A nanobody against a bacterial 8-oxo-dGTP diphosphatase

A proline sits in the middle of the site we are looking at, in a short helix flanked by aromatic and other nonpolar side chains. It belongs to our target, the 8-oxo-dGTP diphosphatase of Candidatus Pelagibacterales. Every structure and change in binding here was computed, and none was measured.

The target: MKIIYVSSCLLKKSNKVLITSRPKGKFLSGFWELPGGKLFNNESFEDCAVRELYEEIGVNINKTDLKNIDLITHRYKKNIIVMMIYLVEYWSGKIKLKEKQQLNWINAKQTKQFNFLPGSQMVFDRIYENYYKFFK

The starting nanobody, numbered sequentially along its chain: QVQLQESGGGLVQPGGSLRLSCTASESLSSINLMGWYRQISGKERELVARIWIKLDYIDYSDSVKGRFTITRDNTKNTVYLQMNSLKRGDTAVYYCNARFKRRGLLQEIWGQGTQVTVSS

Modelled complex:
């Protein structure tokens, strides 16, 4: 059994949040997720969030602008996944597709229009049930 | 149009077991997410268990962990919910749910529901 640490980011602009697609033709084609990724060895959650946002969508974030709003743990096969969830309302740089993925900005009603990977779906479930004003 | 056919509900005593079945009219390989929700009288519909078909990832609500098991049979396009150690609080209408993508559009469908009553 292995513990996997993940940073996931809710980039918020007005009443919308940024989501990214899995590339077409891959095993997980048709799924969407929040930007983020696994920590490297000896990497903090905050450093991971900053690195992953730059790598995936080309934006720069100050660590002091990361707001931790949730921690989600779940099991996948033999692994325990620990996800730190950050709200991000401020960044510099233009959002760019750095991989073969699509981007979408979605509001609360639009979250039901996408198939999310399990971790991201859990984030939206928690926001919908506990933070309904988040999108308003 | 995908349709869901549910079966397996009924009356059972506390501590008893039931198995619900939900058969899809299409291959499970075309379904992204499938699972079971329940509506306890006077409350909103709540998650019981769901499975991301392609990932074989299973999510259980805390209230049923260790007692309920979701499984699937791809050859029968069927998802099962094995309910063990049933409690009076499990009394509800149980609904099968599926989410899938057709022609680029996400669709969500529900079964008609099946009653589970746990009573002595």
């Amino acid at each position: 059994m292995k513990i996997i640490y993940v940073s996931s980011c809710l980039l918020k602009k007005s009443n919308k949040v940024l989501i990214t697609s899995r590339p077409k033709g891959k095993f997980l084609s048709g799924f969407w997720e929040l930007p983020g990724g696994k920590l490297f060895n000896n990497e903090s959650f905050e450093d991971c969030a900053v690195r992953e946002l730059y790598e995936e969508i080309g934006v720069n974030i100050n660590k002091t602008d990361l707001k931790n709003i949730d921690l989600i743990t779940h099991r996948y096969k033999k692994n325990i996944i620990v996800m730190m969830i950050y709200l991000v309302e401020y960044w510099s740089g233009k959002i760019k597709l750095k991989e073969k993925q699509q981007l979408n900005w979605i509001n609360a009603k639009q979250t039901k229009q996408f198939n999310f990977l399990p971790g991201s779906q859990m984030v939206f479930d928690r926001i919908y049930e506990n933070y309904y004003k988040f999108f308003k | 149009q995908v349709q869901l056919q549910e079966s397996g509900g009924g009356l059972v005593q506390p501590g008893g077991s039931l198995r619900l079945s939900c058969t899809a009219s299409e291959s499970l390989s075309s379904i992204n997410l499938m699972g079971w929700y329940r509506q306890i009288s006077g409350k909103e519909r709540e998650l019981v268990a769901r499975i991301w078909i392609k990932l074989d990832y299973i999510d259980y609500s805390d209230s049923v962990k260790g007692r309920f098991t979701i499984t699937r049979d791809n050859t029968k396009n069927t998802v099962y919910l094995q309910m063990n150690s049933l409690k009076r609080g499990d009394t509800a209408v149980y609904y099968c749910n599926a989410r899938f993508k057709r022609r680029g559009l996400l669709q969500e469908i529900w079964g008609q529901g099946t009653q589970v009553t746990v009573s002595s």

That proline is target P118. In the starting model, the binder's CDR2 surrounded it with W52, L55 and Y57, while binder R50 formed a salt bridge with target D125. N32 in CDR1 and L106 in CDR3 met the target loop around N115.

We begin with N to D at position 32, which was predicted to tighten the binder's hold. The aspartate still lay against target F31 and hydrogen-bonded to N115, though it no longer packed on N115. Elsewhere, binder R99 gained hydrogen bonds to target N115 and the K112 backbone, and R50 settled against target Q121. Perhaps the new negative charge helped position R99. This became the best design so far.

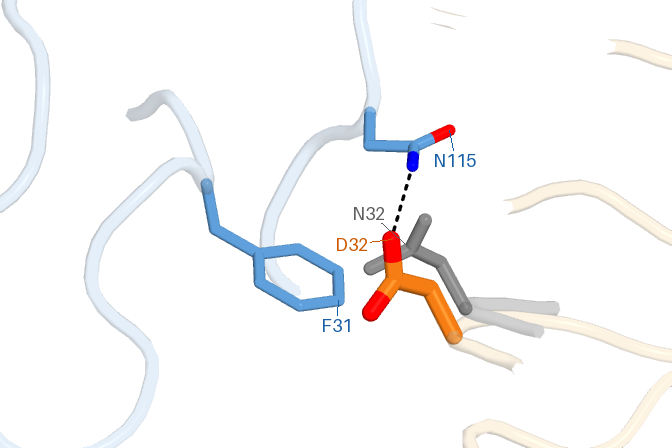
N to D at position 32 beside target F31 and N115, with the old side chain gray, the new one orange and the target blue. Throughout, dashed lines are the polar contacts of just the one model drawn; the description keeps to bonds found in a majority of the models.

The next design combined L to F at position 55, Y to D at position 57 and L to F at position 106. It was modelled as a far weaker binder. The pose shifted: position 55 lost target F27 and its backbone bond to Y76, position 57 lost M122, and position 106 lost Q113. Binder D32 let go too, and new contacts elsewhere apparently did not compensate. No single edit could be blamed.

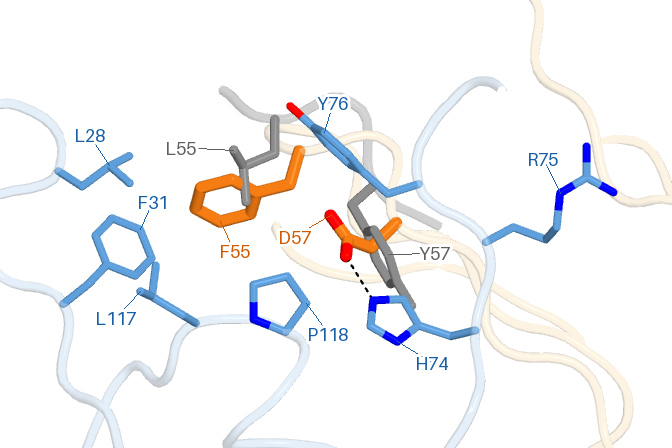
L to F at position 55 and Y to D at position 57, with target L28, F31, H74, Y76 and P118.

With K to L at position 101, in CDR3, predicted binding rose. Both side chains rested on target G30, and binder D32 actually lost its hydrogen bond to N115, so the contacts did not explain the gain. An uncharged side chain may simply suit that spot. The edit was carried forward.

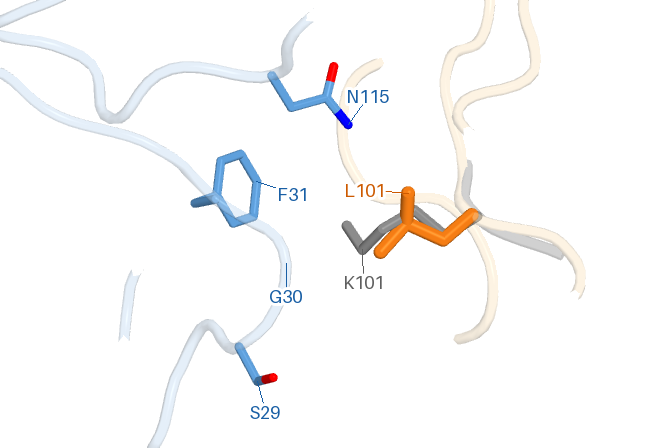
K to L at position 101, with target S29, G30, F31 and N115.

For the binder carrying R to G at position 103, the computed association was on par with the best design so far. Neither residue at this CDR3 position made steady contact with the target. Arginine stayed.

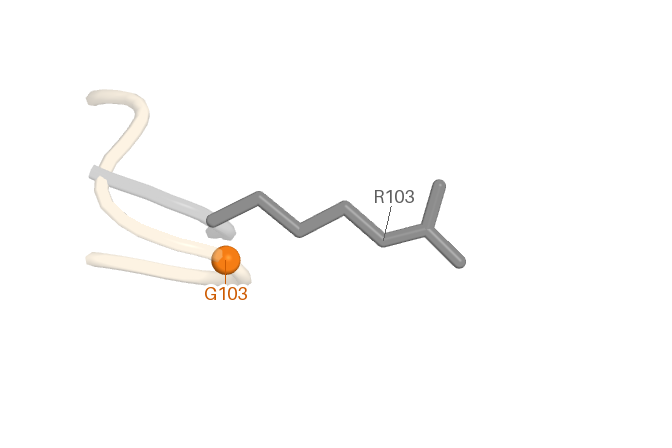
R to G at position 103, with no target residue close enough to draw.

Once L to V at position 105 was made, the binder was expected to grip about as tightly as before. This position also stood clear of the target with either side chain, and the edit was not kept.

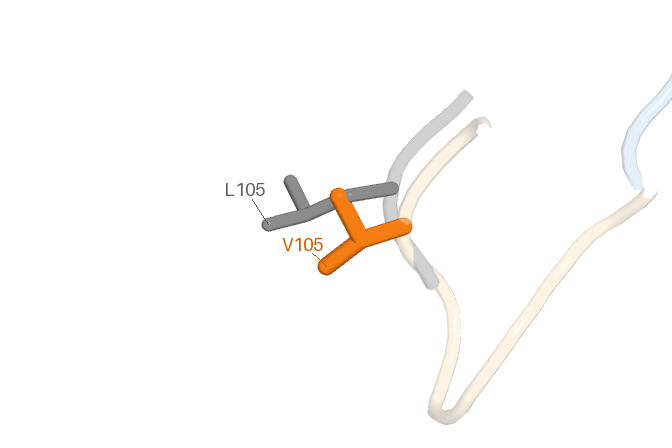
L to V at position 105, with no target residue within drawing range.

Then came L to F at position 55 alone, a worse predicted binder than the best design so far. Leucine had fitted among target F27, L28, Y76 and P118. Phenylalanine kept the backbone bond to Y76 but traded F27 for L117. This nonpolar hollow seemed to suit a compact, branched side chain better than a flat ring.

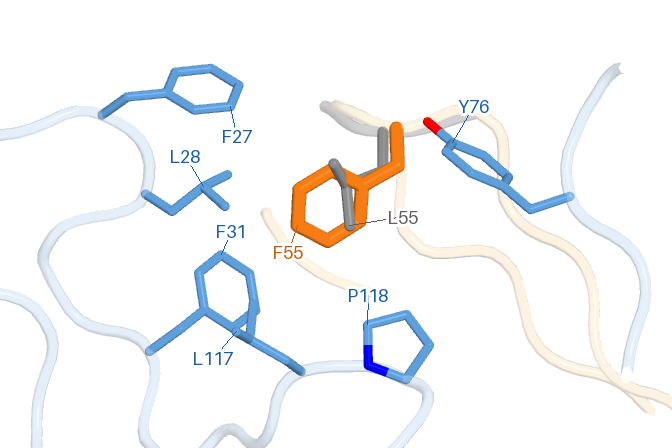
L to F at position 55, among target F27, L28, Y76, L117 and P118.

With L to I at position 101, the modelled hold was about unchanged. Isoleucine only grazed target G30 and N115, where leucine had packed on G30, so a snug fit there probably mattered little. Leucine remained.

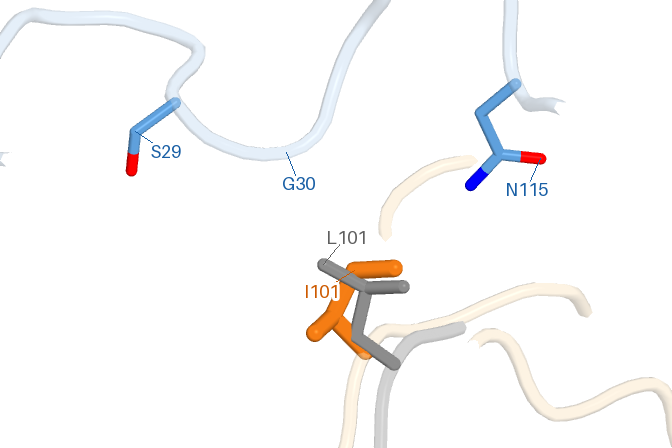
L to I at position 101, near target S29, G30 and N115.

The design with R to H at position 99 was computed to be far weaker. Arginine had hydrogen-bonded to target N115 and to the backbone of K112 and F114. Histidine still bonded to N115 and packed against it, but lost the backbone bonds. Arginine's long reach and forked, positive tip suit backbone carbonyls, which a short ring probably could not span.

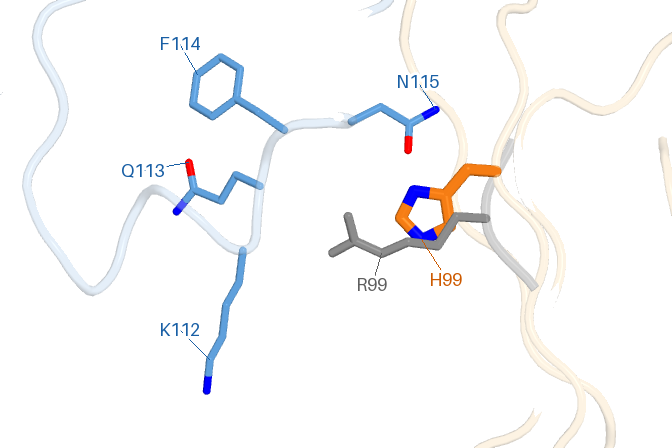
R to H at position 99, with target K112, Q113, F114 and N115.

Next were L to R at position 33, R to V at position 99 and L to E at position 101, and predicted binding dropped. The new R33 reached target Q121, and binder D32 recovered its bond to N115. But V99 and E101 made no lasting contact, and binder W52 lost target L117. Removing the arginine at 99 was a plausible cause, though this design could not isolate it.

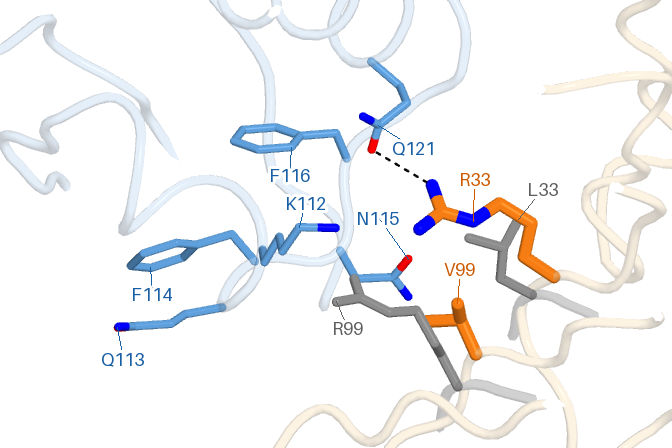
R to V at position 99 and L to R at position 33, with target K112, F114, N115 and Q121.

For D to S at position 56, D to G at position 59 and L to D at position 106, predicted association was strongly disfavored. The binder could not be placed with confidence, so there were no new contacts to read. Binder D56 had been free of the target, and D59 had sat near the like charge of target D125. L106 had packed along target Q113, F114 and N115, where a charge might be costly, but that remains a guess.

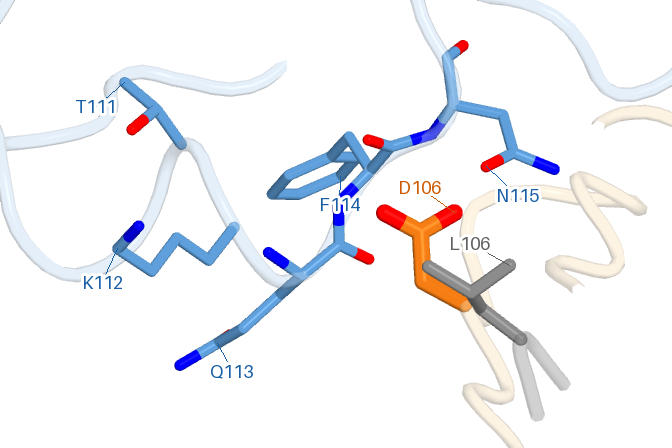
L to D at position 106, laid onto the earlier pose beside target Q113, F114 and N115.

Once L to I at position 33, F to I at position 100 and L to V at position 105 were made, the binder was expected to grip more tightly. L33 had made no steady contact, whereas I33 packed against target F31 and N115, and binder D32 regained its bond to N115. Positions 100 and 105 stayed off the target. The new packing was an attractive explanation, but I33 was never tested alone. All three edits entered the best design so far.

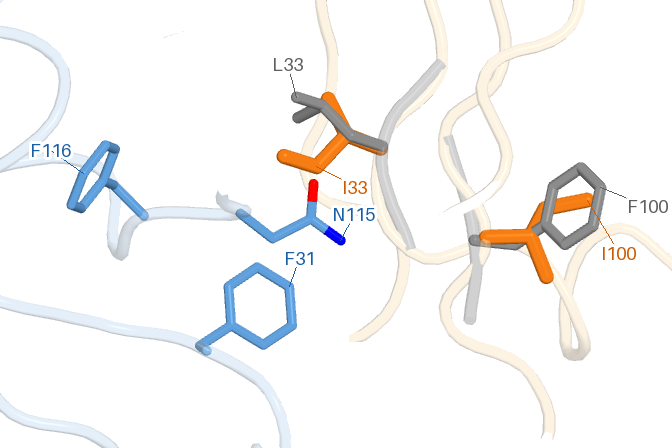
L to I at position 33 and F to I at position 100, with target F31, N115 and F116.

L to Y at position 55 gave a worse predicted binder. Tyrosine kept the backbone bond to target Y76 but packed only on L117, giving up leucine's fit against F27, L28, Y76 and P118. As with phenylalanine, a ring seemed the poorer shape for the hollow.

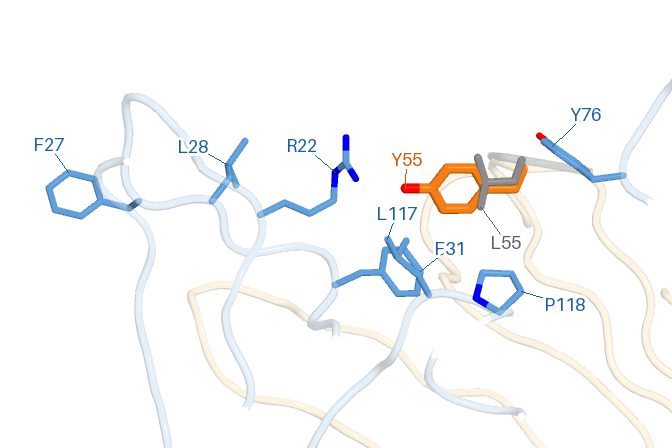
L to Y at position 55, with target F27, L28, Y76, L117 and P118.

With R to L at position 50, W to F at position 52 and L to I at position 55, the predicted hold loosened greatly, and no reliable pose emerged. Leucine could not replace R50's salt bridge to target D125. W52 had covered target F31, L117, P118 and Q121 and bonded to the F116 backbone, and phenylalanine lacks tryptophan's ring NH. Position 55 changed its branching as well, and these effects could not be separated.

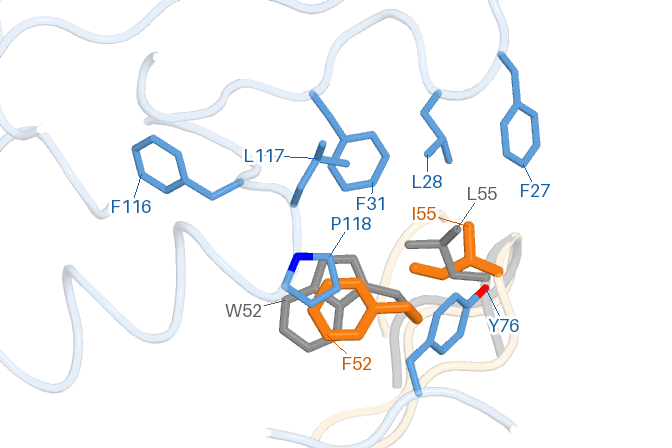
W to F at position 52 and L to I at position 55, laid onto the earlier pose near target F31, Y76, F116 and P118.

The design with Y to H at position 57 was modelled as weaker than the best design so far. Tyrosine had hydrogen-bonded to target H74 and packed against H74, Y76, P118 and M122. Histidine kept only Y76 and P118, and binder L55 lost its backbone bond to Y76. The smaller ring apparently could not bridge from the target's strand to its helix as fully.

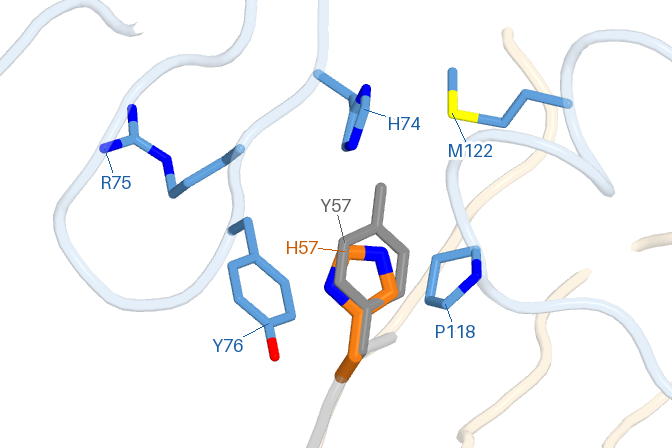
Y to H at position 57, with target H74, Y76, P118 and M122.

Then came L to R at position 55, Y to W at position 57 and L to P at position 106, and predicted binding fell steeply. The pose was too uncertain to interpret. A charge in the nonpolar hollow, a bulkier ring near target H74 and a proline constraining CDR3 could each have contributed.

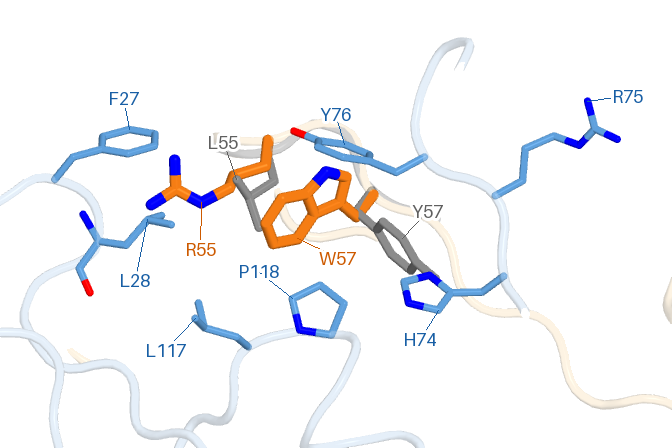
Y to W at position 57 and L to R at position 55, laid onto the earlier pose near target F27, H74, Y76 and P118.

For Y to N at position 57, the computed association was less favorable. Asparagine bonded to the backbone of target R75, but of tyrosine's packing partners it kept only P118. Binder D59 picked up target M122, while L55 again lost its bond to Y76. A new hydrogen bond did not seem to repay the lost aromatic surface.

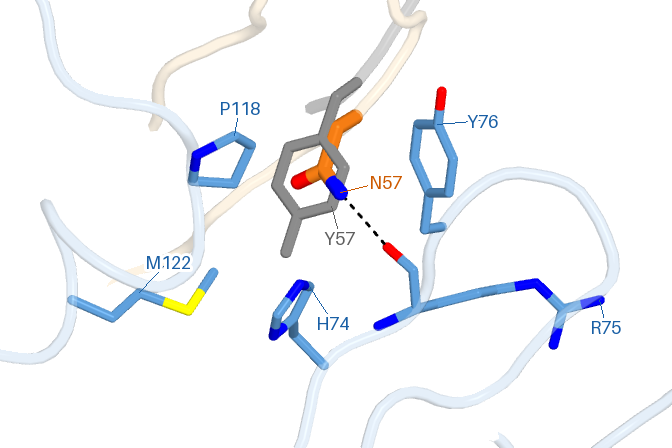
Y to N at position 57, with target H74, R75, Y76, P118 and M122.

Once K to V at position 54 was made, the expected grip was about the same. Valine packed on target F27 and L28, which lysine had only brushed, yet that added contact brought no evident benefit. Lysine was retained.

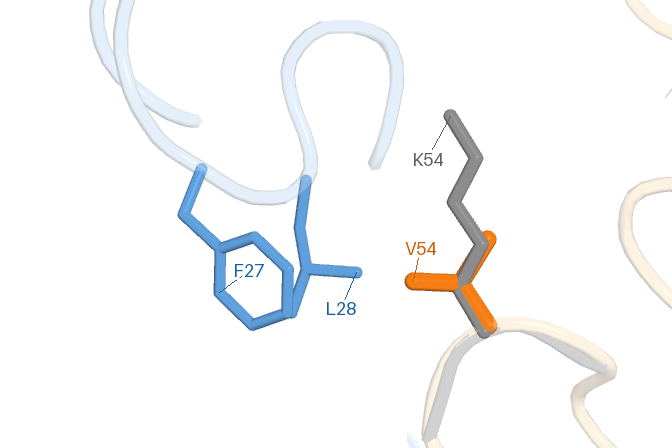
K to V at position 54, beside target F27 and L28.

D to G at position 56, D to E at position 59 and R to H at position 99 together gave a worse predicted binder. Position 56 lost a faint touch on target Y76, and E59 still put a negative charge near D125. H99 again bonded to target N115 without the backbone bonds to K112 and F114, making it the likeliest cause, given its earlier result alone.

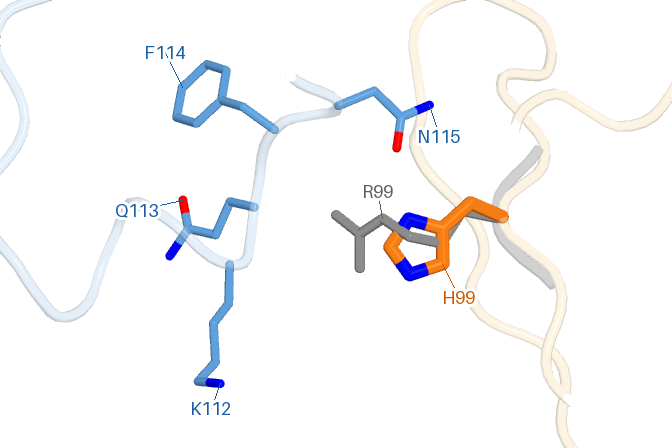
R to H at position 99, beside target K112, F114 and N115.

The best design overall therefore carried D32, I33, I100, L101 and V105. It was predicted to bind far better than the start, with a confidently modelled interface.

Its sequence: QVQLQESGGGLVQPGGSLRLSCTASESLSSIDIMGWYRQISGKERELVARIWIKLDYIDYSDSVKGRFTITRDNTKNTVYLQMNSLKRGDTAVYYCNARILRRGVLQEIWGQGTQVTVSS

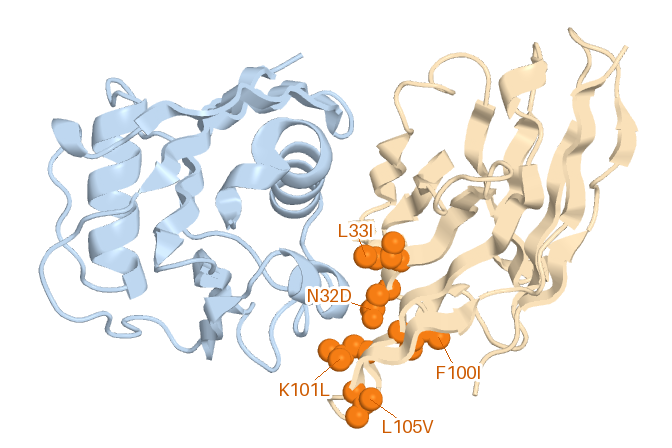
The final complex, with the target pale blue, the binder pale orange and the side chains that differ from the start as orange spheres.

So what does this target want? Around its P118, the predictions favor leucine at binder position 55, filling the hollow by target F27, L28 and Y76, and tyrosine at 57, reaching from H74 to M122. They disfavor aromatic rings at 55 and smaller polar side chains at 57. Along the target's K112 to N115 stretch, they favor arginine at binder position 99 for its backbone bonds, and avoid shortening it. Near target G30, F31 and N115, they favor aspartate at 32, leucine or isoleucine at 101, and probably isoleucine at 33.

Binder R50, W52 and L106 supply a salt bridge, a broad hydrogen-bonding ring and nonpolar packing. They look worth keeping, though they were only ever changed alongside other edits. Positions 54, 103 and 105 tolerated the edits tried, with little predicted effect.